A methionine in a loop, flanked by leucine-rich strands, marked the binding site on this target, a SET domain-containing protein-lysine N-methyltransferase from a Methylobacteriaceae bacterium. The structures here were all modelled, so every effect on binding is a prediction rather than a measurement.

Target sequence: MQNSKNRIETDDFRGPVLGRTRVGRVANKGRGLIAAERIVAGEVIEQNLCLVLDLEEGRAIAATRLRHYVYLWEEAAAGDMLALAMGNLSFCNHSSRPNAKIELDKDRALVGLRAAQNIEAGAEVTIDYDYPLEFTVHE

Starting design, a 63-residue minibinder: MDEEEELFEKFAQTPKGKQMVEQFKIMFPKMPNLTDEEVELLFNLVFKRMIKEAEKEEEEEKQ

Co-folded model of the target and the binder:
Amino acid sequence: MQNSKNRIETDDFRGPVLGRTRVGRVANKGRGLIAAERIVAGEVIEQNLCLVLDLEEGRAIAATRLRHYVYLWEEAAAGDMLALAMGNLSFCNHSSRPNAKIELDKDRALVGLRAAQNIEAGAEVTIDYDYPLEFTVHE
Amino acid sequence: MDEEEELFEKFAQTPKGKQMVEQFKIMFPKMPNLTDEEVELLFNLVFKRMIKEAEKEEEEEKQ
């Protein structure tokens, strides 16, 4: 009965989904994102607030180890805009056979994970770093 | 600057500000091997965004 009460529920913020994962050790990978409960395919796993970087900030980050913690926010002719995700999502590892997808919520400035299949408690949550981003548009 | 620090502290007490700080506290200790310069860059980015959000909330309060 792990459940929605671990979500942050504030009127002002519309509480992003948290608490369904933890950062843990993954054999031969160091740290990774671990499901803390069973997650059903199609469910939102986690949403993090993000810092949307302007182009200069993105270039500065790209020259540092911080580049490993950013996501593509928007492609544009002037250059790609990046977002730094806060929270656990930055520790999600790559797999060529992932069980989750990155999903952006541009209206609320969130970077999130959506389950692409059922994920058992204790399993590592993974994404394909090369897979195109999916956008969720909210009104 | 005293004005920015006051604004930051006020915003940090709001629900959104607490969320940003909490998520940053989750993320930062898990980022190994950052240089002093990289840590400074990260903190400046977070601070700048919190100030921007705080300014936005003050503008909304005036309306």
């Amino acid at each position: 009965m792990q459940n929605s009460k671990n979500r942050i529920e504030t009127d002002d913020f519309r509480g992003p989904v948290l608490g369904r994962t933890r950062v843990g050790r993954v054999a031969n990978k160091g740290r990774g994102l671990i499901a803390a409960e069973r997650i059903v395919a199609g469910e939102v796993i986690e949403q993090n607030l993000c810092l949307v970087l302007d182009l200069e900030e993105g270039r500065a980050i790209a020259a540092t180890r911080l580049r490993h913690y950013v996501y593509l926010w928007e492609e544009a002719a002037a250059g790609d805009m990046l977002a730094l995700a806060m929270g656990n999502l930055s520790f999600c590892n790559h797999s060529s056979r992932p069980n989750a997808k990155i999903e952006l919520d541009k209206d609320r400035a969130l970077v999130g994970l959506r389950a692409a299949q059922n994920i058992e408690a204790g399993a590592e949550v993974t994404i394909d770093y090369d897979y195109p981003l999916e956008f969720t548009v909210h009104e | 600057m005293d004005e920015e620090e006051e604004l930051f502290e006020k915003f940090a007490q709001t629900p959104k500000g607490k969320q940003m700080v909490e998520q940053f506290k989750i993320m930062f200790p898990k980022m190994p091997n950052l240089t002093d310069e990289e840590v400074e860059l990260l903190f400046n980015l977070v601070f700048k965004r919190m100030i921007k959000e705080a300014e936005k909330e003050e503008e909304e309060e005036k309306q």

That methionine was the target's Met86, and the binder's helix 2 lay across it and Leu49. The following binder loop met target Arg65 and Leu66, and helix 3 ran past target Ile61, Glu57 and Leu51. Each trial added mutations to the current lead, meaning the best binder so far.

In trial 1, the K30L/N33D/L45V variant was predicted to bind better than the starting design. In helix 2, Leu30 kept the lysine's packing against target Val23 and Phe91 and its backbone hydrogen bond to Arg31, plausibly suiting that spot by removing a positive charge beside the arginine. Loop residue Asp33 retained the backbone bond to target Arg65, while the shorter Val45 in helix 3 touched Glu57 but lost Leu53 and Ile61. All three were carried forward, with their separate contributions unknown.

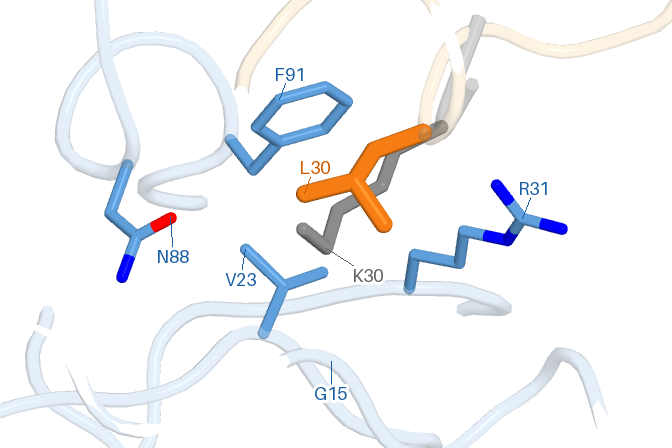
K30L beside target Val23, Arg31 and Phe91, with the old side chain in gray, the new one in orange and target residues in blue. Each close-up shows one of several predicted models, with close polar atoms joined by dashes; only those that persist from model to model count as bonds in the text.

For the F24K/L34K variant in trial 2, predicted affinity declined sharply. Phe24 in helix 2 had rested on target Met86, and Leu34 in the loop on target Leu66. With lysines there, the binder had no reliable placement, probably because two greasy contacts now required burying charge.

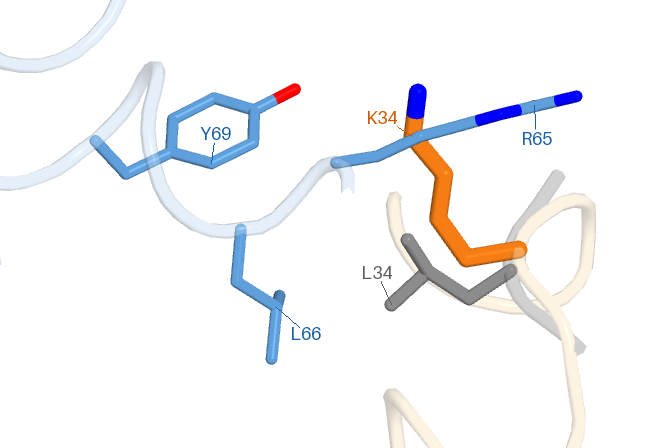
L34K, overlaid on the earlier design's pose, with target Arg65, Leu66 and Tyr69.

Computed affinity following Q19E/L34F in trial 3 fell far below that of the current lead. Gln19 in helix 2 had touched target Leu49 and binder Leu34 had touched Leu66, but the new complex was too uncertain to read. Either a charge against the first leucine or a bulky ring against the second could have been responsible.

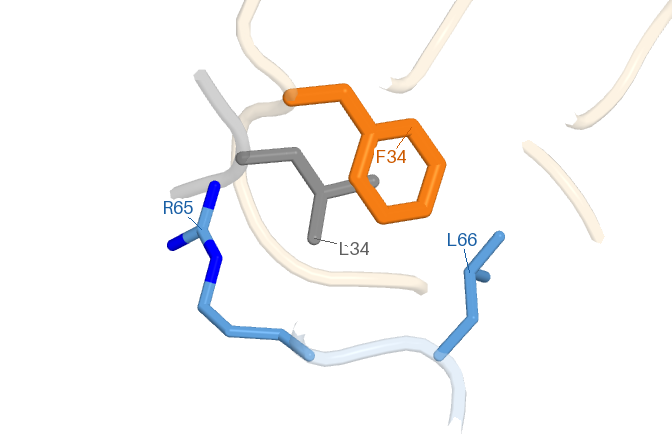
L34F near target Arg65 and Leu66.

Trial 4 put K25I/P29L/A54Y on the binder, and predicted binding went down. Positions 25 in helix 2 and 54 in helix 3 had no lasting target contact before or after. In helix 2, Pro29 had grazed target Arg31, and Leu29 grazed Phe13 as well. Elsewhere, binder Gln19, Met20 and Phe24 lost contact with Leu49, Leu51 and Met86 respectively, which suggested a shift in how helix 2 sat.

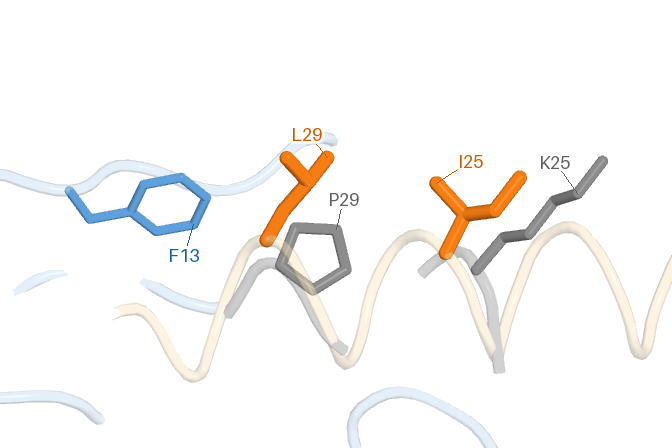
P29L and K25I, shown with target Phe13.

The K48R/E53L variant of trial 5 was expected to bind better. Both positions were in helix 3. Lys48 had formed salt bridges with target Asp54 and Glu57, whereas Arg48 only brushed Glu57. Binder Leu53 just reached target Leu51, where the glutamate had made no steady contact, and binder Arg49 gained packing against Glu57. Removing an acid near an acidic patch may have helped, but the contacts explained little. This became the current lead.

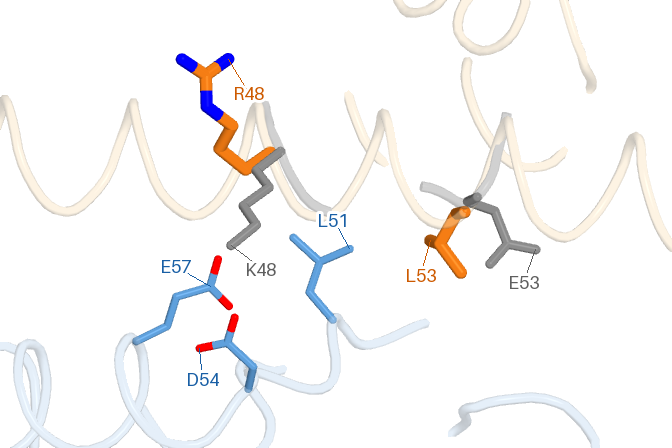
K48R and E53L with target Leu51, Asp54 and Glu57.

For K16H/L41E/L53R in trial 6, modelled affinity dropped steeply. Leu41 in helix 3 had nestled among target Ala60, Ile61 and Leu66, an unfriendly setting for a carboxylate. The other mutations replaced Lys16 in helix 2, which lay against target Leu49, and the leucine that skimmed Leu51. No dependable pose emerged, so L41E was only the likeliest suspect.

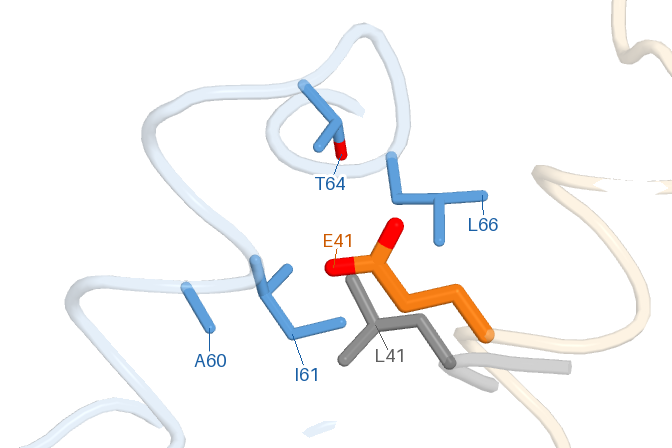
L41E among target Ala60, Ile61, Thr64 and Leu66.

Predicted affinity after M27F/L30A/P32K in trial 7 stayed about level with the current lead. In helix 2, Phe27 kept the methionine's contact with target Met86 and traded Phe91 for Tyr69 and Ser90. Ala30 held only target Phe91, giving up Gly15, Val23 and Arg31, and Lys32 in the loop lost the proline's contact with Arg31. Gains may have offset losses, since binder Gln23 also picked up a hydrogen bond to the Leu49 backbone. The mutations were not kept.

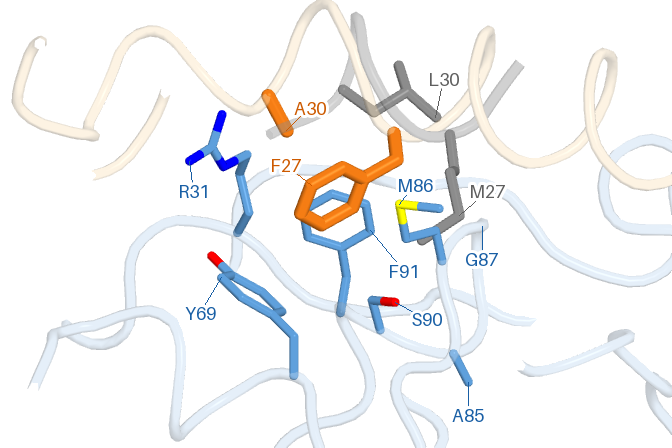
M27F and L30A with target Arg31, Tyr69, Met86, Ser90 and Phe91.

With M27Y/D33F on the binder in trial 8, computed binding was far down. Binder Met27 had lain against target Met86 and Phe91, while Asp33 had only a glancing contact with Arg65. The variant could not be placed with confidence. Because phenylalanine had been tolerated at 27, a buried tyrosine hydroxyl or the new ring in the loop seemed a likelier cause than size at 27 alone.

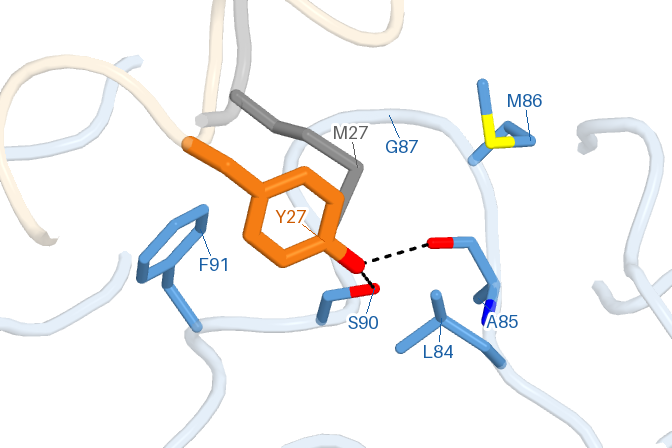
M27Y beside target Leu84, Met86, Ser90 and Phe91.

In trial 9, the Q19V/V45M/V46I variant was predicted to bind much worse. Val19 added target Pro16 to the Leu49 contact. In helix 3, Met45 exchanged target Leu53 for Ile61, and Ile46 reached Met86 as well as Leu51. However, binder Lys16 came off Leu49, and Met20 off both Leu49 and Leu51. The larger helix 3 side chains may have gained their contacts by displacing part of helix 2.

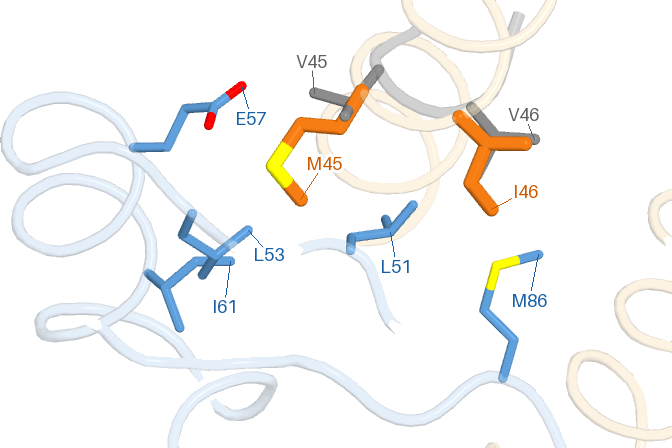
V45M and V46I, with the old binder overlaid on the new pose, near target Leu51, Leu53, Glu57, Ile61 and Met86.

For the M20Q/L41E variant in trial 10, expected affinity declined. Gln20 in helix 2 preserved the methionine's contacts with target Leu49 and Leu51 and added a hydrogen bond to the Cys50 backbone. Glu41 kept target Ala60 but lost Ile61 and Leu66. This second setback involving L41E supported a need for a hydrophobic side chain there, although neither trial isolated it.

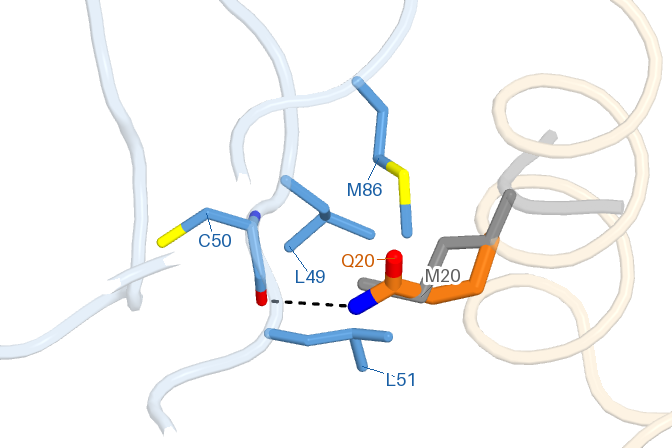
M20Q with target Leu49, Cys50, Leu51 and Met86.

Relative to the current lead, modelled affinity decreased following L42Y/V46A in trial 11. In helix 3, Tyr42 kept the leucine's contact with target Leu66 and extended to Leu84, but Ala46 scarcely reached Leu51, which the valine had packed against. Binder Phe24 also left target Met86. Extra bulk in one place apparently failed to make up for thinner packing in others.

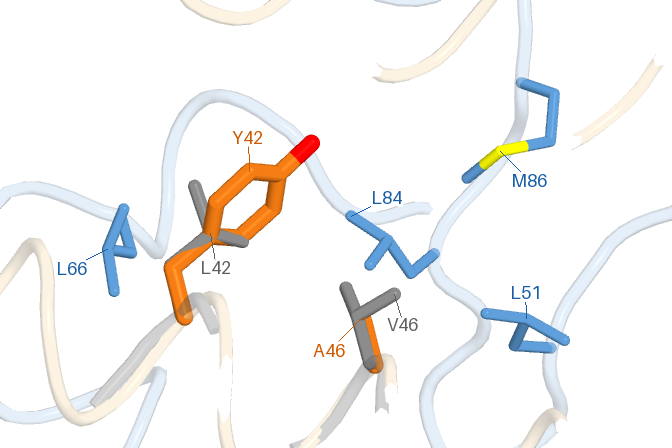
L42Y and V46A with target Leu51, Leu66, Leu84 and Met86.

Trial 12 placed D33E/L42R/R49K on the binder, and predicted binding went far down. Binder Arg49 in helix 3 had lain along target Leu51 and Leu53 while forming salt bridges with Asp54 and Glu57, a span lysine might struggle to match. L42R put a charge where leucine had met target Leu66, and D33E altered only a light contact with Arg65. Without a trustworthy pose, these effects could not be told apart.

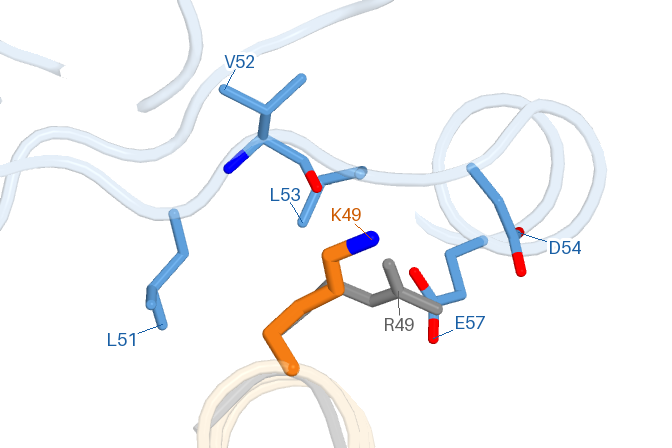
R49K, overlaid on the earlier design's pose, with target Leu51, Leu53, Asp54 and Glu57.

The K16L/V46T variant in trial 13 was computed to bind worse. Leu16 still met target Leu49 and Thr46 still met Leu51, although binder Gln19 slipped off Leu49. The contacts offered little explanation, but threonine swaps one of valine's methyl groups for a hydroxyl, which probably suited the target leucine less well.

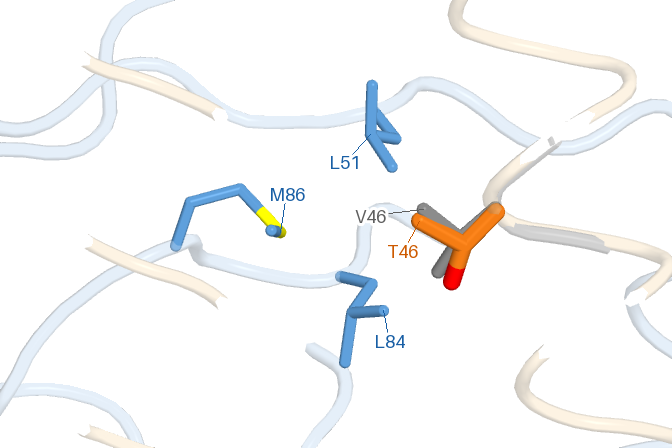
V46T near target Leu51, Leu84 and Met86.

For F24Y/L34M/V45I in trial 14, predicted affinity fell a long way. Tyr24 and Met34 kept their predecessors' target partners, Met86 and Leu66, while Ile45 traded Leu53 for Ile61. Despite new hydrogen bonds elsewhere, binder Met20 lost Leu51, Pro32 lost Arg31 and Leu41 lost Leu66. As in trial 9, a larger residue at 45 coincided with poorer packing at 20, hinting that bulk there changed the binder's seating.

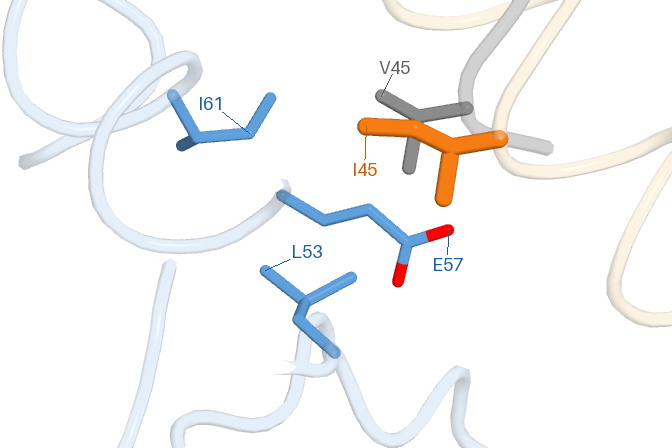
V45I beside target Leu53, Glu57 and Ile61.

Computed affinity following Q23S/F24W/V39K in trial 15 rose above that of the current lead. In helix 2, Gln23 and Phe24 had both leaned on target Met86. Ser23 kept that contact and added a hydrogen bond to its backbone, while Trp24 offered it a broader ring. Binder Met27 gained Leu84, Glu38 lost its bond to the Arg65 backbone, and position 39 in helix 3 still had no steady contact. A small polar residue beside a large aromatic may have fitted the target loop more closely. All three mutations were kept.

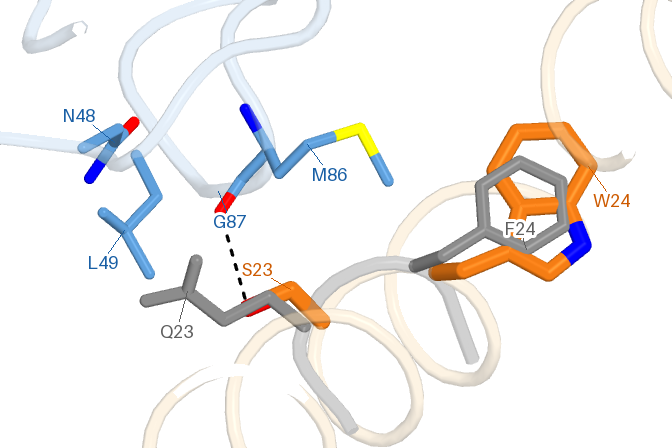
Q23S and F24W with target Asn48, Leu49, Met86 and Gly87.

With Q19F/S23H/R49E on the binder in trial 16, predicted binding was far down against the current lead. Phe19 spread from target Leu49 onto Pro16 and Met86, while His23 touched Met86 and Gly87 without the serine's hydrogen bond. Glu49 kept the arginine's packing but replaced its salt bridges with a negative charge close to target Asp54 and Glu57. Repulsion was the likeliest problem, even with a new bridge from binder Lys52 to Asp54.

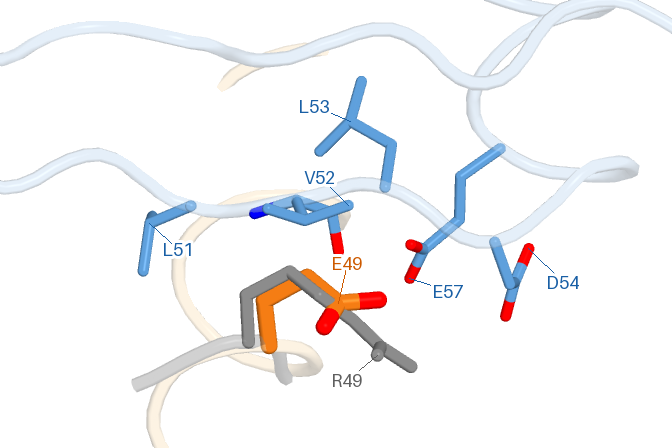
R49E with target Leu51, Leu53, Asp54 and Glu57.

The best design overall came from trial 15. It carried Q23S/F24W/K30L/N33D/V39K/L45V/K48R/E53L and was predicted to bind far better than the start, with a confidently modelled interface.

Final sequence: MDEEEELFEKFAQTPKGKQMVESWKIMFPLMPDLTDEEKELLFNVVFRRMIKLAEKEEEEEKQ

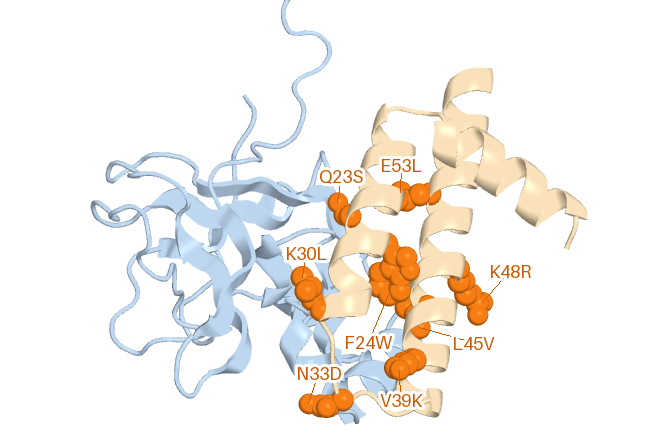
The whole final complex, with the target in pale blue, the binder in pale orange and side chains that differ from the start as orange spheres.

Because mutations always came in groups, the preferences at single positions remained inferences. On binder helix 2, the predictions favored hydrophobic cover for target Met86 from Met20, Trp24 and Met27, with a small Ser23 bonding to its backbone and Leu30 against target Val23 and Phe91. In the loop and helix 3, they favored leucines at 34, 41 and 42 around target Leu66, compact valines at 45 and 46, and Arg49 to pair with target Asp54 and Glu57.

They disfavored charge at binder positions 24, 34, 41 and 42, extra bulk at 45, a smaller or polar residue at 46, and an acid at 49. Extra contacts did not pay off in the models when they came with binder Met20 losing its hold on target Leu51.